Mutations in a minibinder against a DUF1844 domain-containing protein

The target is a DUF1844 domain-containing protein from the Terrabacteria group: MNQNDYFELLVYMITSAAGLEGEPRIYGPLRMIEASQRLCRLILSEDPENQNLKELIELIENGKGKTMSDEKAFYQMLQDAAAKLVDCI

The starting binder has this sequence: LERARRLLNRIIDLIDELVSLADSGSASRREVRRLVRAIQRAMKEFRKEFLSDDEFFRFLREFLRENGLDPNNGYFWDKFHKKIAKAVAKV

This is the structural model for those sequences.
Amino acid sequence: MNQNDYFELLVYMITSAAGLEGEPRIYGPLRMIEASQRLCRLILSEDPENQNLKELIELIENGKGKTMSDEKAFYQMLQDAAAKLVDCI
Amino acid sequence: LERARRLLNRIIDLIDELVSLADSGSASRREVRRLVRAIQRAMKEFRKEFLSDDEFFRFLREFLRENGLDPNNGYFWDKFHKKIAKAVAKV
Repeated sequence: MNQNDYFELLVYMITSAAGLEGEPRIYGPLRMIEASQRLCRLILSEDPENQNLKELIELIENGKGKTMSDEKAFYQMLQDAAAKLVDCI
Repeated sequence: LERARRLLNRIIDLIDELVSLADSGSASRREVRRLVRAIQRAMKEFRKEFLSDDEFFRFLREFLRENGLDPNNGYFWDKFHKKIAKAVAKV
């Protein structure tokens, strides 16, 4: 049963929204892409053969940690993820 | 800077307390709510110590370096939110 995972995502999103006003600007996109990746994993659990979602998860994983090391690469990853989403339908 | 350092350490301690409370299996919802609100207040006060995002990140990098951690760890601050979400979901 993955209901707890959905509740964890819900809490993550709501507490992020409540706190982002008082955080650095780059953390907004970070929270959104982290939440999106988690949602991809939940969707994949119900459709485990979706290779496009697996690729999207990997793309996000490779870039999301770069907010302090390579800000340009982080933002480029967001553009790449949005483009990749077209392949996912 | 001294106050910012104390606030960040307070945030870390509060998060550890929340995680421990959630792991106990007997957490009251009132106690969890109190800790979440205290963490949120401390996080807001911490941000107010800095005039800009650049100052915030300069402080974080130095704090991480002083503690033997990777100063480019882009997950450090976000981990607080992940821990809160995980702890609250257990309750």

All structures and effects on binding described here are computed predictions, and none has been tested by experiment.

Is complex formation with the target favoured or disfavoured by Arg47→Asn in the starting binder? Favoured, according to the prediction. On the binder's second helix, arginine rests against target Gly22, while asparagine touches both Gly22 and Glu23. A short polar side chain may fit this spot more neatly than a long one. This variant becomes the reference, the design on which further mutations are made and judged until a better one replaces it.

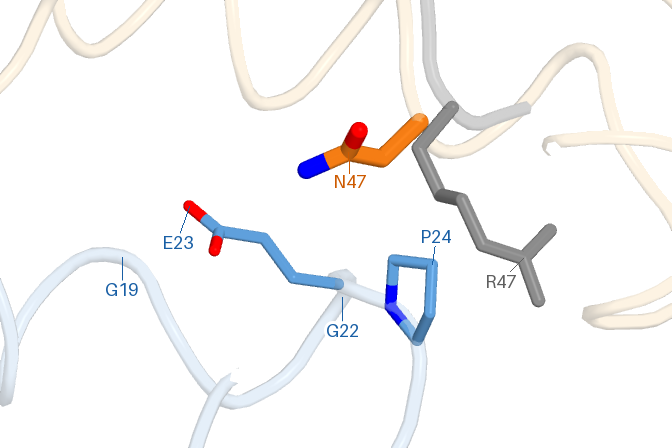
Arg47→Asn beside target Gly22 and Glu23, with the old side chain in gray, the new one in orange and target residues in blue. The close-ups each come from a single predicted structure, whose polar contacts are dashed; the description keeps to bonds found in a majority of the models.

Assume Gly74→Pro were introduced. Is binding to the target predicted to drop? Yes, it is. This loop glycine only grazes target Leu30, Gly65, Thr67 and Met68. Proline presses more closely on the last three, but binder Leu60 and Arg61 lose interactions with target Met68. The rigid ring may gain its contacts by displacing its neighbours, and the reference keeps glycine.

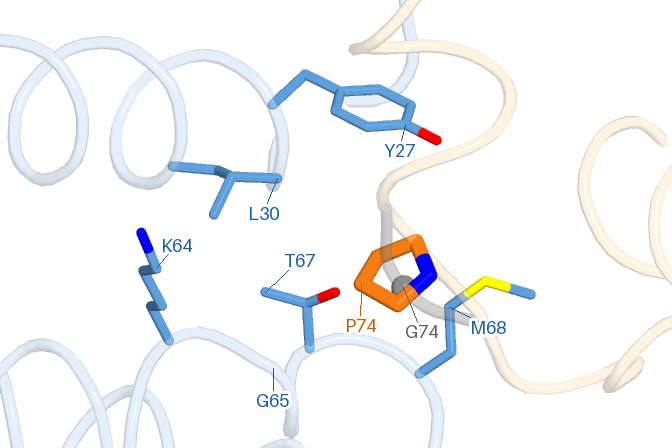
Gly74→Pro near target Gly65, Thr67 and Met68.

What does Tyr75→Asp do to the predicted strength of the complex? It weakens it greatly. Tyr75, on the binder's fourth helix, lies against target Lys64 and Gly65 and hydrogen-bonds to the Gly65 backbone. The variant cannot be placed reliably on the target, so its contacts are unknown. Aspartate plausibly lacks the reach and surface to replace the ring.

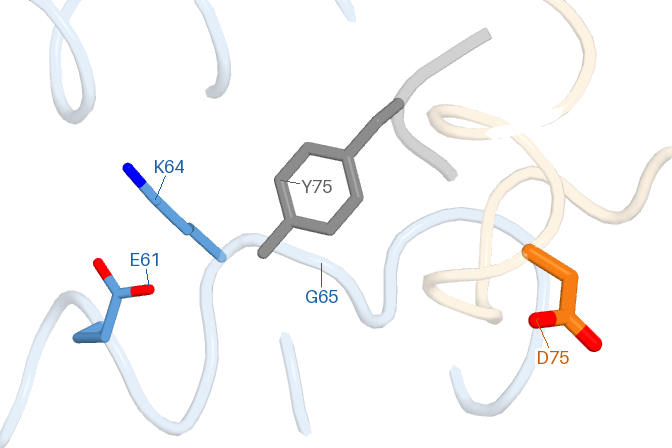
Tyr75→Asp laid onto the reference pose, near target Glu61, Lys64 and Gly65.

Which label fits Gln40→Met: beneficial, detrimental or neutral? Neutral, in the prediction. Glutamine on the second helix just brushes target Ala18, whereas methionine settles against target Thr15. The added hydrophobic contact brings no clear gain, which suggests a peripheral position, and the mutation is not kept.

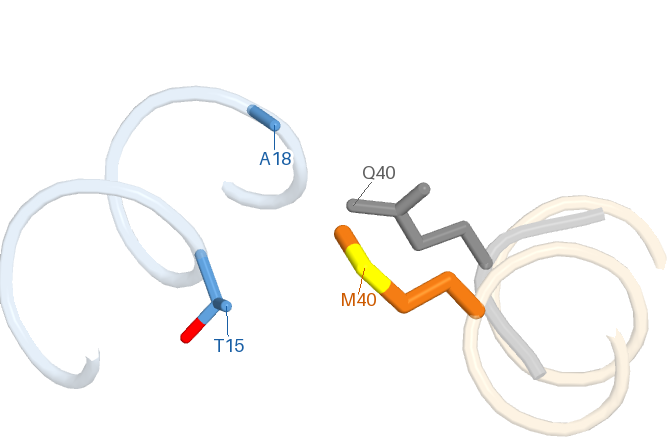
Gln40→Met with target Thr15 and Ala18.

Is complex formation favoured or disfavoured by Phe57→Val? It is predicted to be disfavoured. From the third helix, phenylalanine covers a hydrophobic patch of target Pro24, Ile26, Tyr27 and Met68. Valine reaches only Pro24 and Met68, and binder Leu60 also loses touch with Met68. Being hydrophobic seems insufficient here without the size to span the patch.

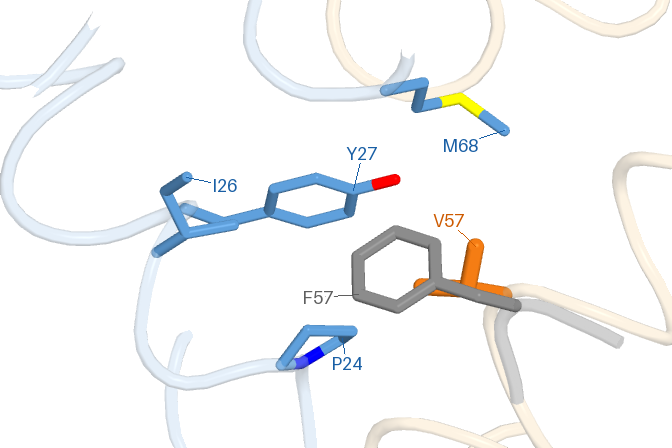
Phe57→Val against target Pro24, Ile26, Tyr27 and Met68.

Assume Gly74→Gln were introduced. Is binding predicted to drop? Yes, it is predicted to drop. Glutamine adds hydrogen bonds to the backbone of target Gly65, Thr67 and Met68. However, binder Leu60 and Arg61 again lose interactions with Met68, and binder Asn72 parts from target Ser69. As with proline, a larger residue appears to cost more nearby than it earns locally.

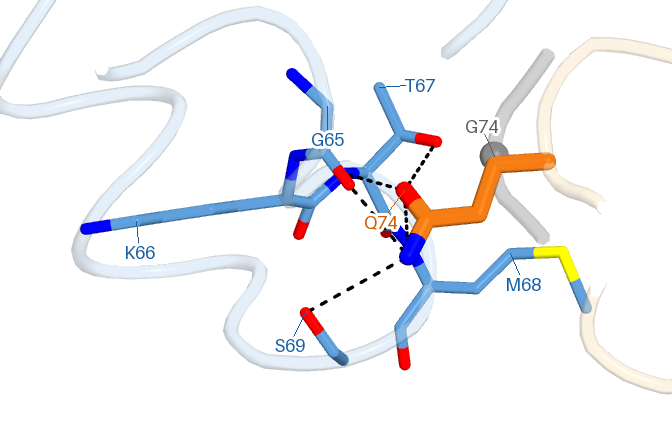
Gly74→Gln along the target stretch from Gly65 to Ser69.

What does Asn47→Gln do to the modelled strength of the complex? It weakens it. Both amides contact target Gly22 and Glu23, so the contacts do not explain the difference. Since glutamine and arginine each fare worse than asparagine, a preference for the shorter side chain is a reasonable inference.

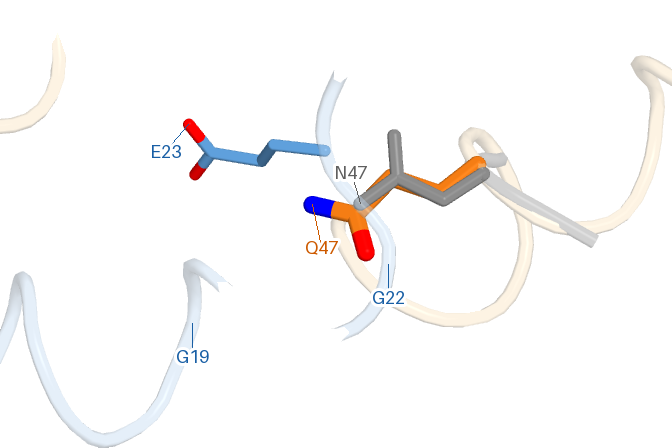
Asn47→Gln beside target Gly19, Gly22 and Glu23.

Is His81→Asp best labelled beneficial, detrimental or neutral? Detrimental, by a large predicted margin. Histidine on the fourth helix sits against target Tyr12 and Arg31 and hydrogen-bonds to target Glu23 and Arg31. No dependable arrangement of the complex emerges with aspartate. Losing the ring and bringing a negative charge near Glu23 are both likely costs.

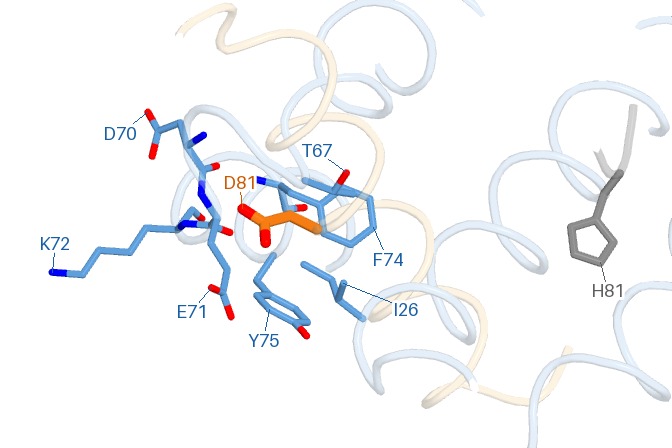
His81→Asp laid onto the reference pose, with target residues including Ile26, Thr67 and Asp70.

Does Ala85→Arg favour or disfavour complex formation? It strongly disfavours it in the prediction. The alanine methyl, on the fourth helix, tucks against target Val11 and Tyr12. With arginine the binder's placement becomes uncertain, probably because a long, charged side chain cannot fit where the helices approach so closely.

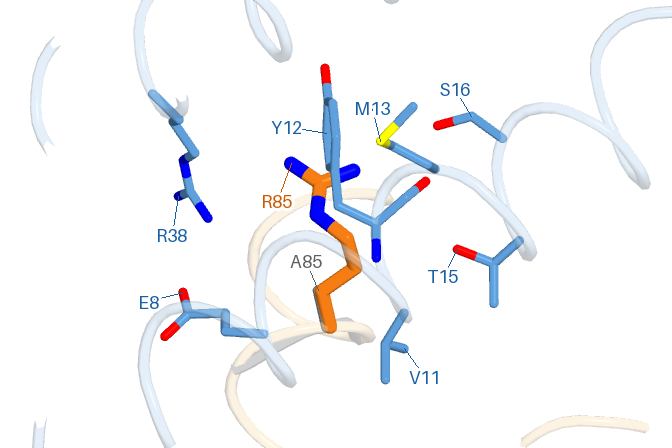
Ala85→Arg laid onto the reference pose, among target Glu8, Val11, Tyr12 and Thr15.

Suppose Tyr75→Lys were introduced. Is binding predicted to drop? Yes, and steeply. The tyrosine that lies along target Lys64 and Gly65 is gone, and the modelled complex is too uncertain to reveal new contacts. With both an acidic and a basic replacement faring badly, loss of the phenol ring is a likelier cause than the sign of the charge.

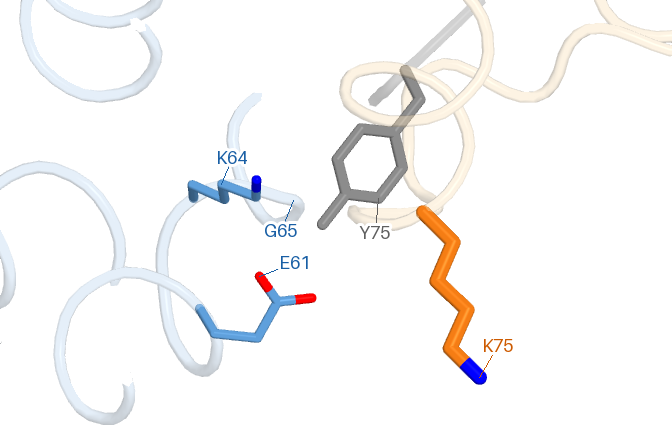
Tyr75→Lys laid onto the reference pose, near target Glu61, Lys64 and Gly65.

What does Ala85→His do to the expected strength of the complex? It weakens it severely. Where alanine nestles against target Val11 and Tyr12, histidine leaves no trustworthy binding geometry. Histidine is mostly uncharged, so this result and the arginine one together point to bulk as the problem.

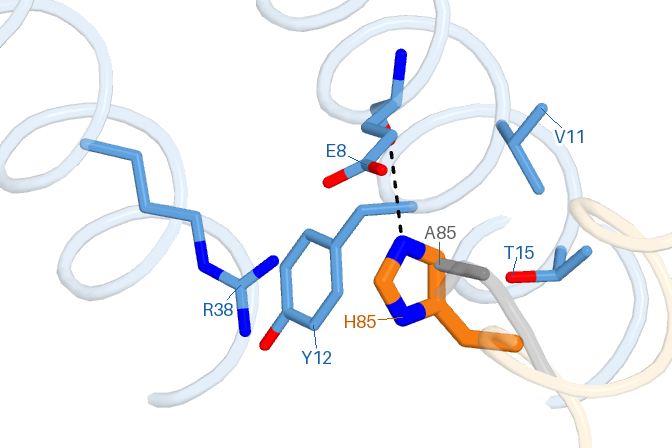
Ala85→His among target Glu8, Val11, Tyr12 and Thr15.

Which label suits Lys82→Met: beneficial, detrimental or neutral? Neutral, as computed. Lysine on the fourth helix touches target Tyr12 and forms a salt bridge with target Glu34, but also lies near the positive charge of target Lys64. Methionine stays against Tyr12 and Glu34 while giving up both attraction and repulsion, which may roughly cancel. The reference retains lysine.

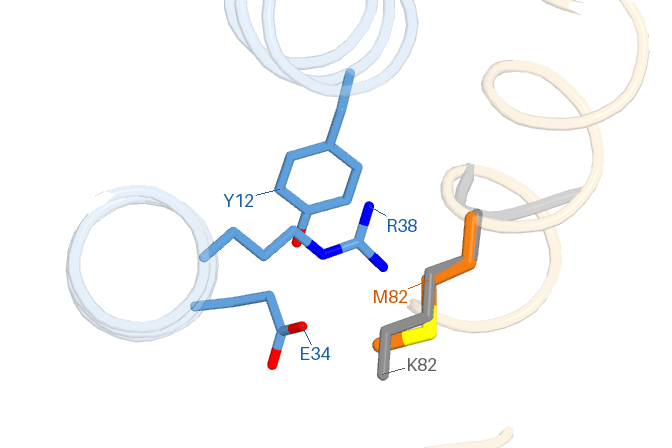
Lys82→Met with target Tyr12, Glu34 and Arg38.

Is complex formation favoured or disfavoured by Leu60→Phe? Disfavoured, the prediction says. Leucine on the third helix fits against target Met68. Phenylalanine only skims that residue, and binder Phe57 loses its contact with target Ile26. The larger, flatter side chain seems to disturb the fit across this hydrophobic patch.

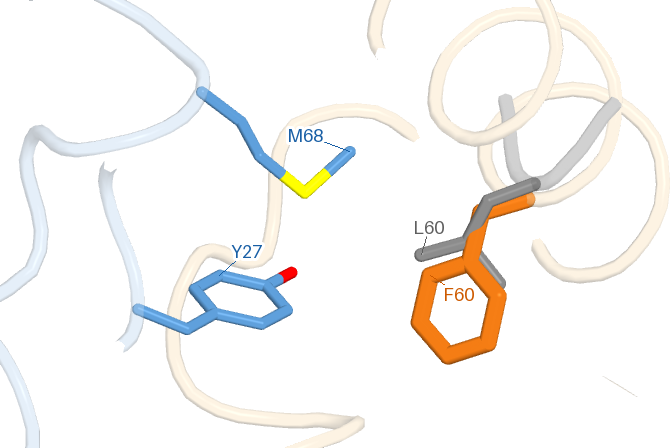
Leu60→Phe near target Tyr27 and Met68.

Assume His81→Tyr were introduced. Is binding predicted to drop? No, it is predicted to rise substantially. Tyrosine keeps the contacts with target Tyr12 and Arg31 and a hydrogen bond to target Glu23, though the hydrogen bond to Arg31 goes. It also lies snugly against target Thr15, Ser16 and Glu23. The longer aromatic side chain probably fills space that histidine leaves open while still offering a polar partner to Glu23. This variant, which also carries Asn47, becomes the reference.

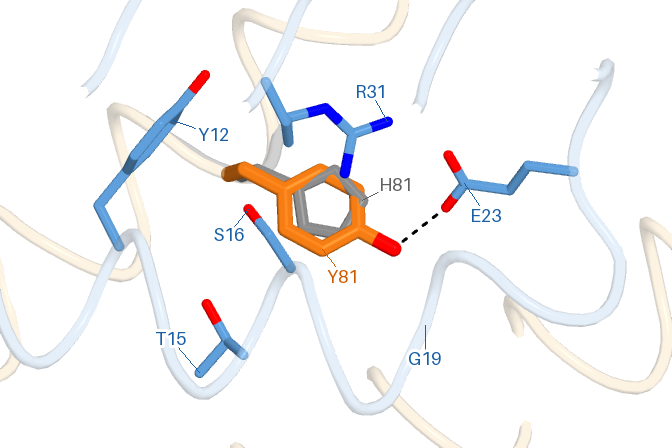
His81→Tyr among target Tyr12, Thr15, Ser16, Glu23 and Arg31.

What does Phe56→Tyr do to the predicted strength of the complex? Nothing notable. Either ring reaches from the third helix to target Pro24 and Tyr27. The hydroxyl adds a hydrogen bond to Tyr27, while binder Asp78 loses contact with target Leu30. A new hydrogen bond may earn little if it merely replaces one to water, and phenylalanine stays.

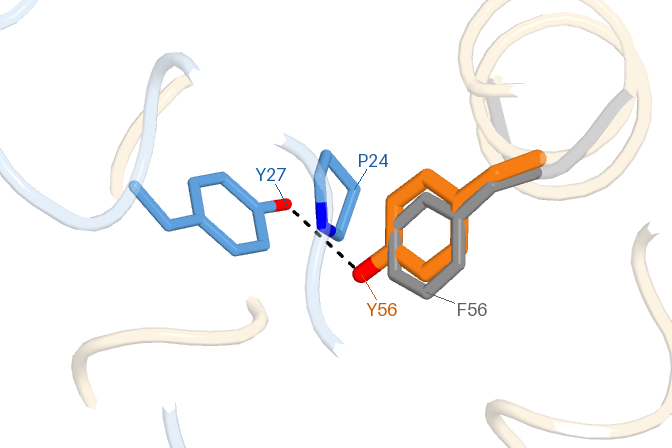
Phe56→Tyr against target Pro24 and Tyr27.

With Tyr81 now in place, is Gly74→Pro beneficial, detrimental or neutral? It is again predicted to be detrimental. Proline sits closer than glycine to target Gly65 and Met68, but binder Leu60, Asn72 and Asp78 lose their respective contacts with target Met68, Ser69 and Leu30. The gain at position 81 does not appear to make this loop more tolerant.

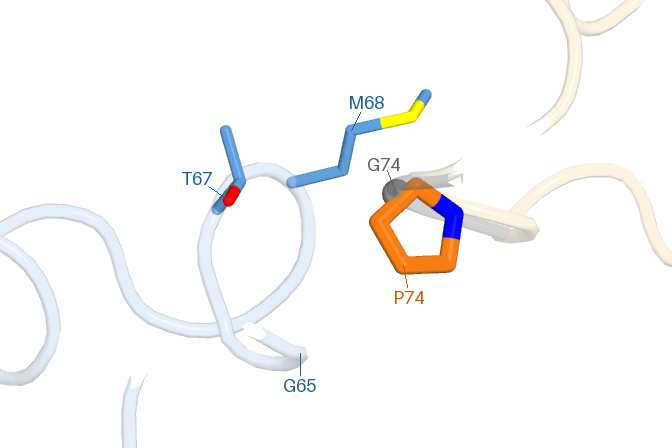
Gly74→Pro beside target Gly65, Thr67 and Met68.

Is complex formation favoured or disfavoured by Trp77→Ile? Neither; it is predicted to be about the same. Tryptophan on the fourth helix contacts target Glu23 and Tyr27 and hydrogen-bonds to Glu23. Isoleucine keeps only the Tyr27 contact, suggesting that this link to Glu23 is dispensable, at least with binder Tyr81 present. The mutation is not carried forward.

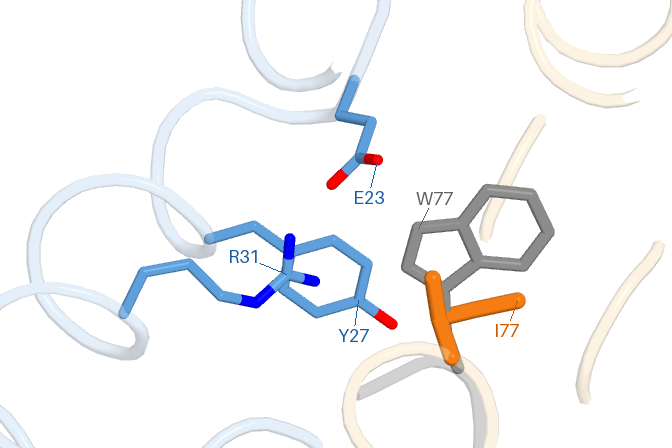
Trp77→Ile with target Glu23, Tyr27 and Arg31.

Suppose Lys86→Arg were introduced. Is binding predicted to drop? No, it is predicted to stay level. Both side chains extend from the fourth helix to rest against target Glu8. The exchange preserves the charge and the contact, which probably explains why little changes, and lysine remains.

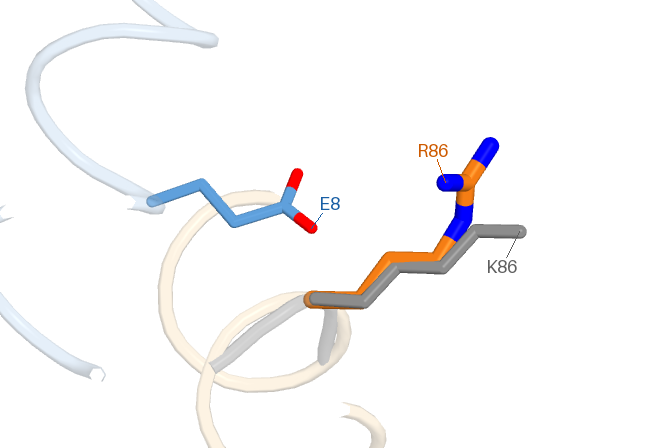
Lys86→Arg beside target Glu8.

The best design overall carries Arg47→Asn/His81→Tyr. It is predicted to bind far better than the starting binder, and its interface is modelled with confidence.

Its sequence is: LERARRLLNRIIDLIDELVSLADSGSASRREVRRLVRAIQRAMKEFNKEFLSDDEFFRFLREFLRENGLDPNNGYFWDKFYKKIAKAVAKV

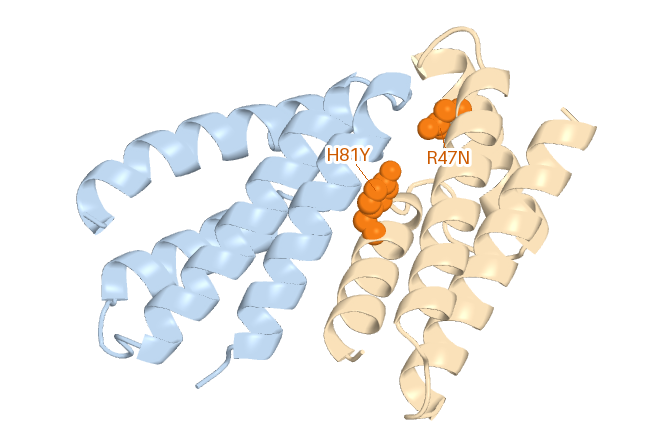
The whole final complex, with the target in pale blue, the binder in pale orange, and binder Asn47 and Tyr81 as orange spheres.

The predictions favour a binder that meets this target mainly through its third and fourth helices, with side chains matched to the available space. Binder position 81 does best with tyrosine, whose ring lies among target Tyr12, Thr15, Ser16 and Arg31 and which hydrogen-bonds to target Glu23. Position 75 also favours tyrosine, against target Lys64 and Gly65. The hydrophobic patch of target Pro24, Ile26, Tyr27 and Met68 is best served by a broad phenylalanine at 57 with leucine at 60. On the second helix, a short asparagine at 47 suits target Gly22 and Glu23.

Small residues matter too: the predictions favour glycine at binder position 74 and alanine at 85. Positions 40, 56, 77, 82 and 86 each tolerate the one replacement tried, without clear gain. The changes to avoid, as modelled, are added bulk at 74 or 85, charged replacements at 75, aspartate at 81, a smaller side chain at 57, phenylalanine at 60 and longer side chains at 47. Extra contacts alone do not promise better predicted binding, especially when they come at the expense of those around target Met68.